# Nanobody mutations against an Aeromicrobium pyridoxamine 5'-phosphate oxidase family protein

The target was a pyridoxamine 5'-phosphate oxidase family protein from Aeromicrobium, or possibly one domain of it. The site spanned a helix near its N-terminus, neighbouring strands and several loops.

Target sequence: MSQTGPTVLDHDEALALLGAGVVGRIAFVDHDGTLQLVPVNYRELDGDVFWLTAAGGILARSADADQVAFQVDHHDDTFQSGWSILLRGRAEVVHDEGLAATLADRGLRPWAPGERTTLVRLRAAAMTGRRVRLAPA

Starting nanobody sequence: QVQLQESGGGLVQPGGSLRLSCAASGSTIKGAVLGWYRQAPGKQREPVAISWAKTLLDYAEPVKGRFTISRDNAQNKVYLQMNSLKPEDTAVYYCWLKRLRDGIISWGQGTQVTVSS

Predicted starting complex, target first:
Amino acid sequence: MSQTGPTVLDHDEALALLGAGVVGRIAFVDHDGTLQLVPVNYRELDGDVFWLTAAGGILARSADADQVAFQVDHHDDTFQSGWSILLRGRAEVVHDEGLAATLADRGLRPWAPGERTTLVRLRAAAMTGRRVRLAPA
Amino acid sequence: QVQLQESGGGLVQPGGSLRLSCAASGSTIKGAVLGWYRQAPGKQREPVAISWAKTLLDYAEPVKGRFTISRDNAQNKVYLQMNSLKPEDTAVYYCWLKRLRDGIISWGQGTQVTVSS
């Protein structure tokens, strides 16, 4: 199979791929200077990324960071092709119960019934989508 | 359940053109991996064109430069434009979709393409 098309995705295409994913990673510099990189179950809504976290946990502290990065990708070893989406922006705790209900309908729910969680939003300021080359060893 | 329905197959002479369509229902094609496979008599089903994203496309070497895959996310359809057809292109052509959320693969029923002098 021969690859065709640009290395950089346009905005609408990157947004579509972002909306199709369910697990990504967030990165931020914590209050003590530690670089954090944490996997998250996420959902996209209107260009923003949302995840649930325990209050006071590592993921909740992302709301205090000056900048947060979020990344999701897909690759396929059989066809040696894939893509990566990178977002940068600010995270904030969300208190809107209507929005939480909308995201729950999209599959963003606590693991256990009654588990206390905090909803966090990444307000994306920048999004980049790129083709990823997957070469066999 | 994702359902795929192909159309546009038929009989065409060498050098001719056909455009295959595939309509998807039960899920959006937006963000999905999709494409076309074909199976000639007595041969294994083989990939023809794969769309990883609207603009990230892969083609089998025998069809590169002659076939073009495209998608219309708004109409939930994928297409295969087949130009400069050869007898070797004779096969049943299948639409294919992989849903990224769970990796579930769906196949269409196939449409016959026959290229004959």

All structures and effects on binding described here were computed, and none was measured in a laboratory. Residues are numbered sequentially along each chain rather than by an antibody scheme.

The starting nanobody met the target mostly through CDR2, with additional contacts from CDR1, CDR3 and the framework. Each step mutated the running best and was compared with it.

## 1. W52Q

W52Q was expected to help greatly and became the running best. In CDR2, Trp52 had rested against target Asp76, Phe79 and Ser81, hydrogen bonding to the serine. Gln52 retained that bond and also bonded to the serine's backbone. A flexible amide probably suited this partly polar strand better than a bulky ring. Nearby contacts shifted too: binder Ile50 reached target Asp76, and binder Leu56 exchanged target Leu9 for Trp83.

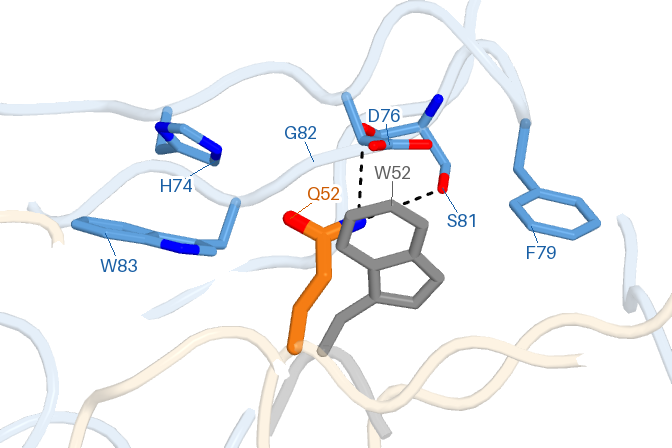
W52Q near target Asp76, Phe79, Ser81 and Trp83, with the old side chain gray, the new one orange and target residues blue. The close-ups each come from a single predicted structure, whose polar contacts are dashed; only those that persist from model to model count as bonds in the text.

## 2. A53G + T55S

The pair A53G + T55S was expected to help, and both were carried forward. Ala53 in CDR2 had contacted target Leu17, whereas Gly53 only grazed target Glu13. Ser55 preserved the threonine's backbone and side-chain hydrogen bonds to Glu13 and added a backbone bond to target Arg131. Binder Leu56 regained target Leu9 and formed its own backbone bond to Glu13. Smaller residues may have let the loop settle against the helix, although neither mutation was tested alone.

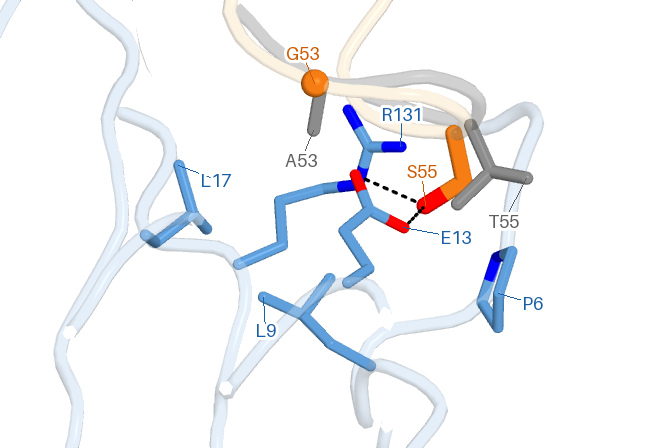
A53G + T55S beside target Leu9, Glu13, Leu17 and Arg131.

## 3. I50A + G53R + L56R

I50A + G53R + L56R was expected to hurt severely and was discarded. The variant could not be placed reliably on the target, so its contacts were unknown. In CDR2, Ile50 had lain against target Asp76 and Phe79, and Leu56 against Leu9, Glu13, Trp83 and Arg131. Lost hydrophobic contact, crowding at binder position 53 and repulsion from target Arg131 were all plausible causes.

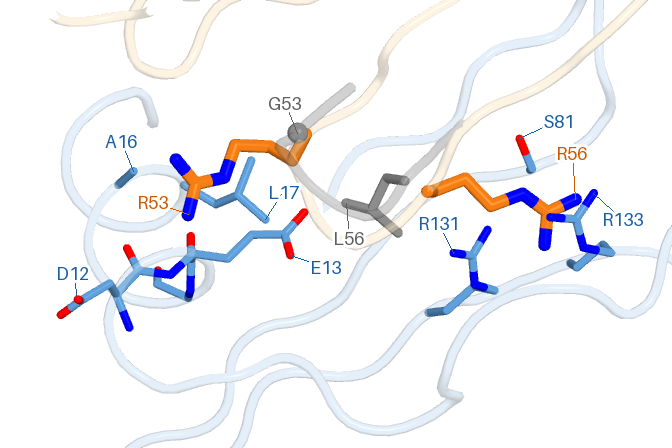
G53R and L56R laid onto the earlier design's pose, near target Glu13, Leu17 and Arg131.

## 4. S55F + L57G + L100F

A large loss in binding was expected from S55F + L57G + L100F, which was not kept. Phe55 retained backbone bonds to target Glu13 and Arg131 but had no hydroxyl to offer the glutamate. Gly57 replaced faint leucine contacts with a backbone bond to Arg131. In CDR3, Phe100 added target Trp83 to the leucine's contacts with Ala20 and His74. The missing hydroxyl may have outweighed these additions, but the mutations could not be separated.

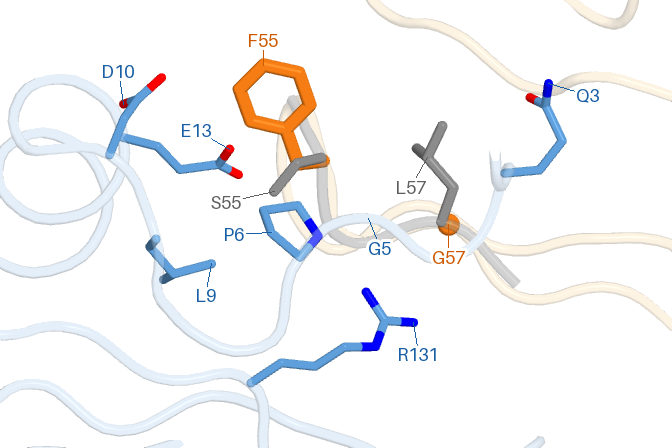
S55F and L57G near target Pro6, Leu9, Glu13 and Arg131.

## 5. L56I + Y59V + I105E

L56I + Y59V + I105E was expected to help and produced a new running best. In CDR2, Ile56 stayed against hydrophobic target Leu9 and Trp83 but lost the leucine's contacts with Glu13 and Arg131. Val59 met target Gln3, where the tyrosine had only brushed Phe79, and binder Leu57 and Ile69 also reached Gln3. Position 105 in CDR3 had no persistent contact either way. Binder Gln52 lost target Trp83, and Ser55 lost its bond to Arg131. These mixed changes did not clearly explain the gain.

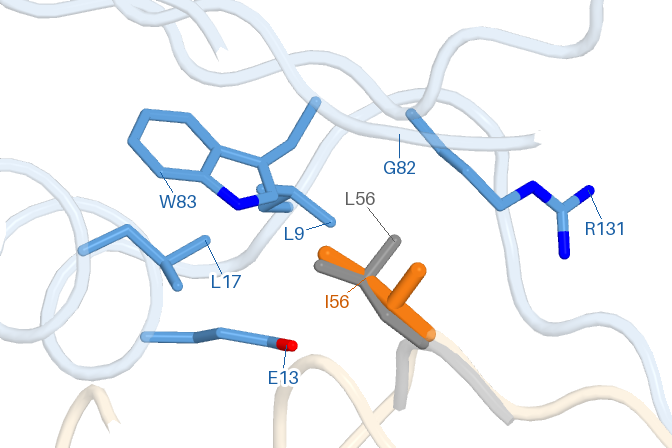
L56I among target Leu9, Glu13, Trp83 and Arg131.

## 6. L57N

L57N was expected to make little difference, and the running best stood. Leu57 in CDR2 had touched target Gln3, while Asn57 merely skimmed Arg131. The contact with the target's N-terminal tail therefore seemed dispensable.

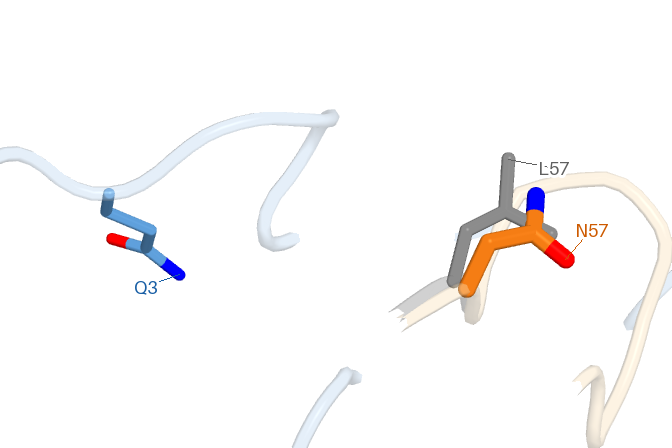
L57N shown with target Gln3.

## 7. G31H + I104Y

Binding was expected to benefit from G31H + I104Y, and both mutations were adopted. Gly31 in CDR1 had scarcely reached target Ala16 and Ala20. His31 lay against Ala16, Gly19 and Ala20 and hydrogen bonded to the Ala16 backbone. These small residues probably left room for a ring and exposed the helix backbone to it.

Position 104 in CDR3 made no lasting contact before or after, so histidine was the likelier contributor, though it was not isolated. Binder Gln52 recovered target Trp83 and Ile56 gained a backbone bond to Glu13, while the contacts with target Gln3 disappeared.

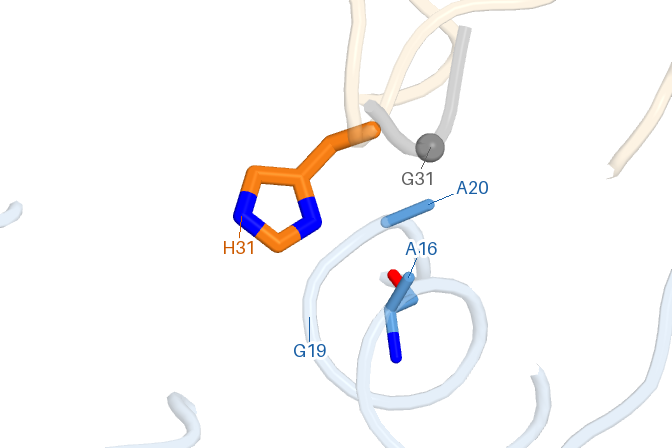
G31H beside target Ala16, Gly19 and Ala20.

## 8. K54P + L57T

K54P + L57T was expected to hurt and was dropped. Lys54 in CDR2 had bonded to target Glu13 through its backbone. Pro54 still touched the glutamate but lost the bond, consistent with proline's lack of an amide hydrogen. Thr57 formed a backbone bond to target Arg131, which the leucine had hardly touched, and binder Lys30 lost target Ala16.

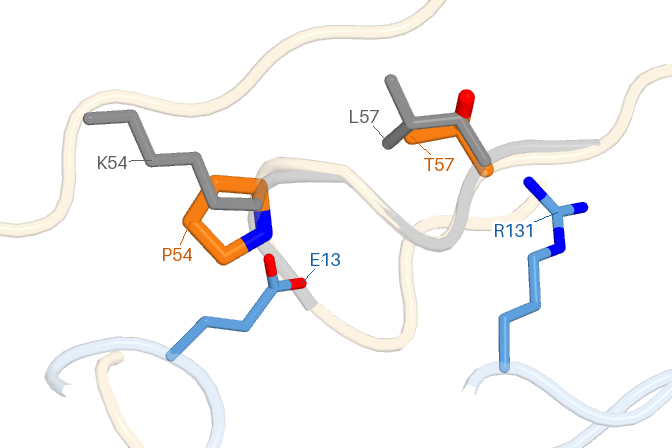
K54P + L57T with target Glu13 and Arg131.

## 9. A32D + L57T

No appreciable change was expected from A32D + L57T, so neither was retained. Position 32 in CDR1 did not consistently reach the target as alanine or aspartate, which probably explained why the charge was tolerated. Thr57 again bonded to target Arg131 through its backbone, and binder Lys30 again left target Ala16.

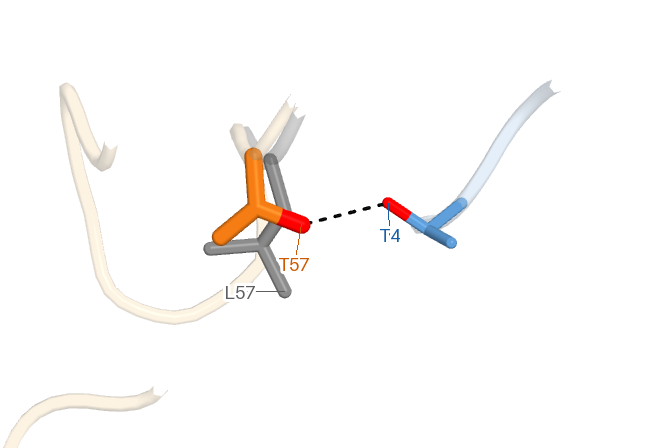
L57T shown with target Thr4.

## 10. I50L + S55T

I50L + S55T was expected to hurt badly and was rejected. No dependable binding arrangement emerged. Ile50 had contacted target Asp76 and Phe79, and Ser55 had hydrogen bonded to Glu13. Both CDR2 substitutions preserved chemistry while altering shape, suggesting a tight fit. However, earlier designs had accommodated Thr55, so threonine was not inherently incompatible with the site.

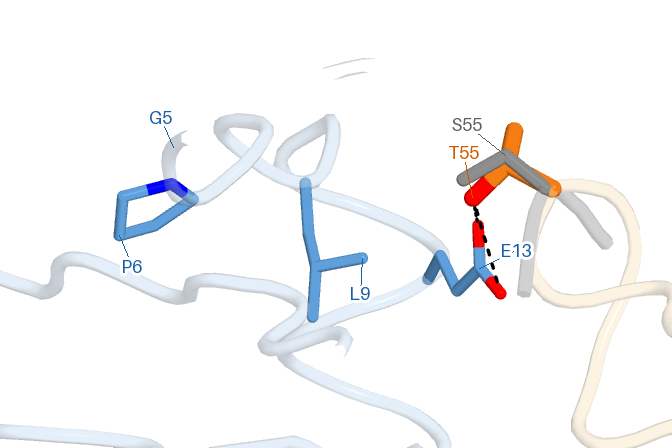
S55T near target Gly5, Pro6, Leu9 and Glu13.

## 11. L57T

On its own, L57T was expected to be essentially neutral and was not adopted. The threonine's backbone bond to target Arg131 replaced slight contacts with Thr4 and Arg131, and binder Lys30 lost target Ala16. Because the same changes had occurred in step 8, this result pointed to K54P as the source of that loss.

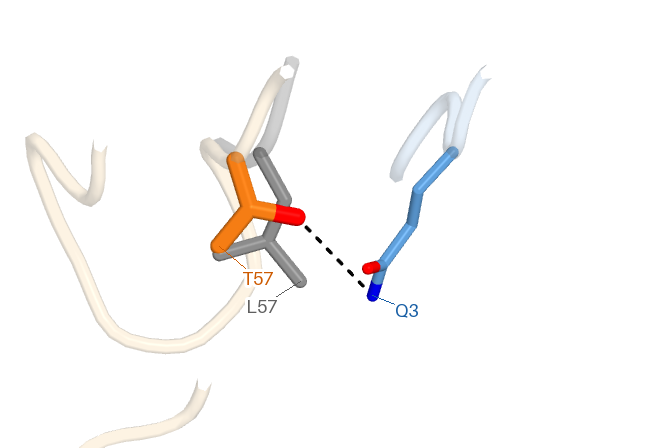
L57T shown with target Gln3.

## 12. K30L + L57T

K30L + L57T was expected neither to help nor to hurt, leaving the running best in place. Leu30 in CDR1 touched target Ala16 as the lysine had, and the Thr57 backbone bonded to target Arg131. The alanine contact apparently did not need a charged partner.

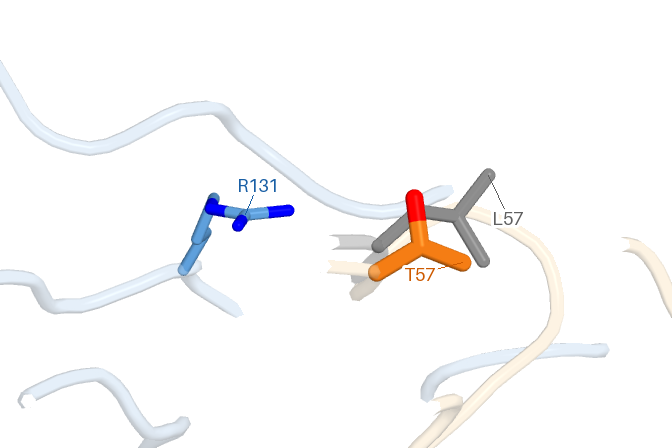
L57T shown with target Arg131.

## 13. G53F + L57F + L100T

The combination G53F + L57F + L100T was expected to hurt substantially and was set aside. Phe53 pressed against target Glu13 and Ala16, where glycine had made minimal contact. Phe57 reached target Gln3 and bonded through its backbone to Arg131, while Thr100 kept target His74. Binder Lys54 gained side-chain contact with Glu13, but Lys30 and His31 no longer rested on Ala16, and Gln52 lost target Trp83. The ring at position 53 may have displaced CDR1 from the helix, although the other mutations could have contributed.

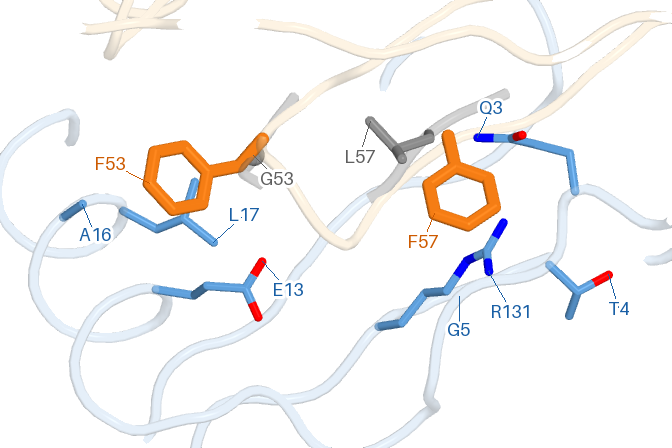
G53F and L57F near target Gln3, Glu13, Ala16 and Arg131.

## 14. K54E + I56A + L100V

For K54E + I56A + L100V, the expectation was that binding would be hurt considerably, and the running best was retained. Glu54 kept the backbone bond to target Glu13 but brought a like charge near it. Ala56 maintained contacts with Glu13 and Arg131 but lost target Leu9 and Trp83. Val100 touched target Ala20 as well as His74, binder Arg101 lost target Arg43, and the Leu57 backbone bonded to Arg131. Repulsion and an underfilled hydrophobic patch were plausible causes, neither tested separately.

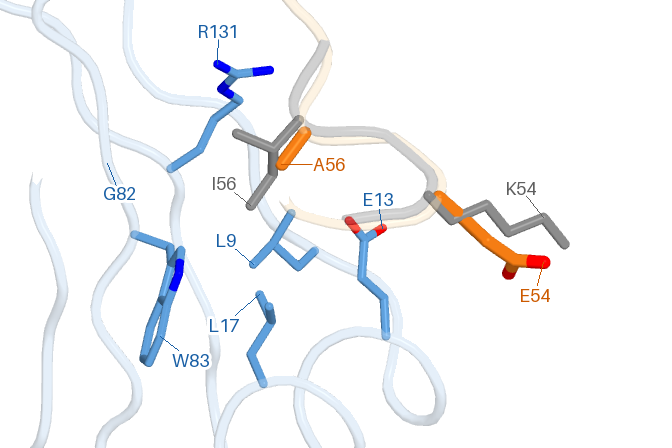
K54E and I56A near target Leu9, Glu13, Trp83 and Arg131.

## 15. T28S + K30L

T28S + K30L was expected to leave binding about the same and was not carried forward. In CDR1, position 28 had no stable contact as either residue, and Leu30 preserved the contact with target Ala16. Binder Leu57 gained a backbone bond to target Arg131 and Lys64 reached target Met1, without evident benefit.

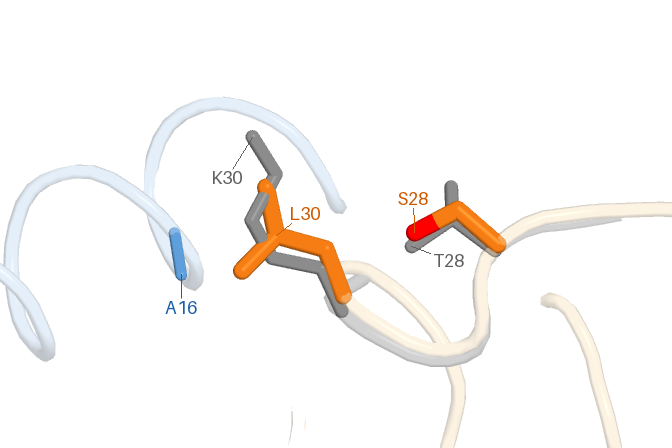
T28S + K30L shown with target Ala16.

## The best design and what the target wants

The best design came from step 7 and carried G31H + W52Q + A53G + T55S + L56I + Y59V + I104Y + I105E. Its predicted binding was far better than that of the starting nanobody, and its interface was modelled with confidence.

Final nanobody sequence: QVQLQESGGGLVQPGGSLRLSCAASGSTIKHAVLGWYRQAPGKQREPVAISQGKSILDVAEPVKGRFTISRDNAQNKVYLQMNSLKPEDTAVYYCWLKRLRDGYESWGQGTQVTVSS

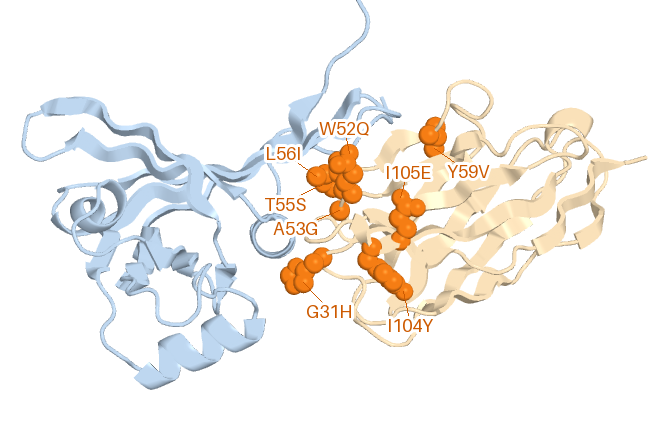
The whole final complex, with the target pale blue, the binder pale orange and side chains that differ from the start as orange spheres.

The predictions favored an interface centred on CDR2. The clearest preference was for glutamine over tryptophan at binder position 52, bonding to target Ser81. Target Glu13 was best served by a compact loop with Gly53, a backbone donor at 54 and a small hydroxyl at 55. Hydrophobic Ile50 covered target Phe79 beside Asp76, and Ile56 covered Leu9 and Trp83. Outside CDR2, the predictions favored His31 against the helix at target Ala16 to Ala20, and Leu100 remained against target His74. Most of these preferences rested on combined mutations.

Binder positions 28, 30 and 32 tolerated the substitutions tried, as did 57 with asparagine or threonine. The predictions argued against proline at 54 and, less directly, against bulk at 53 or 55, an acid at 54, alanine or arginine at 56, and replacing Ile50 or Leu100.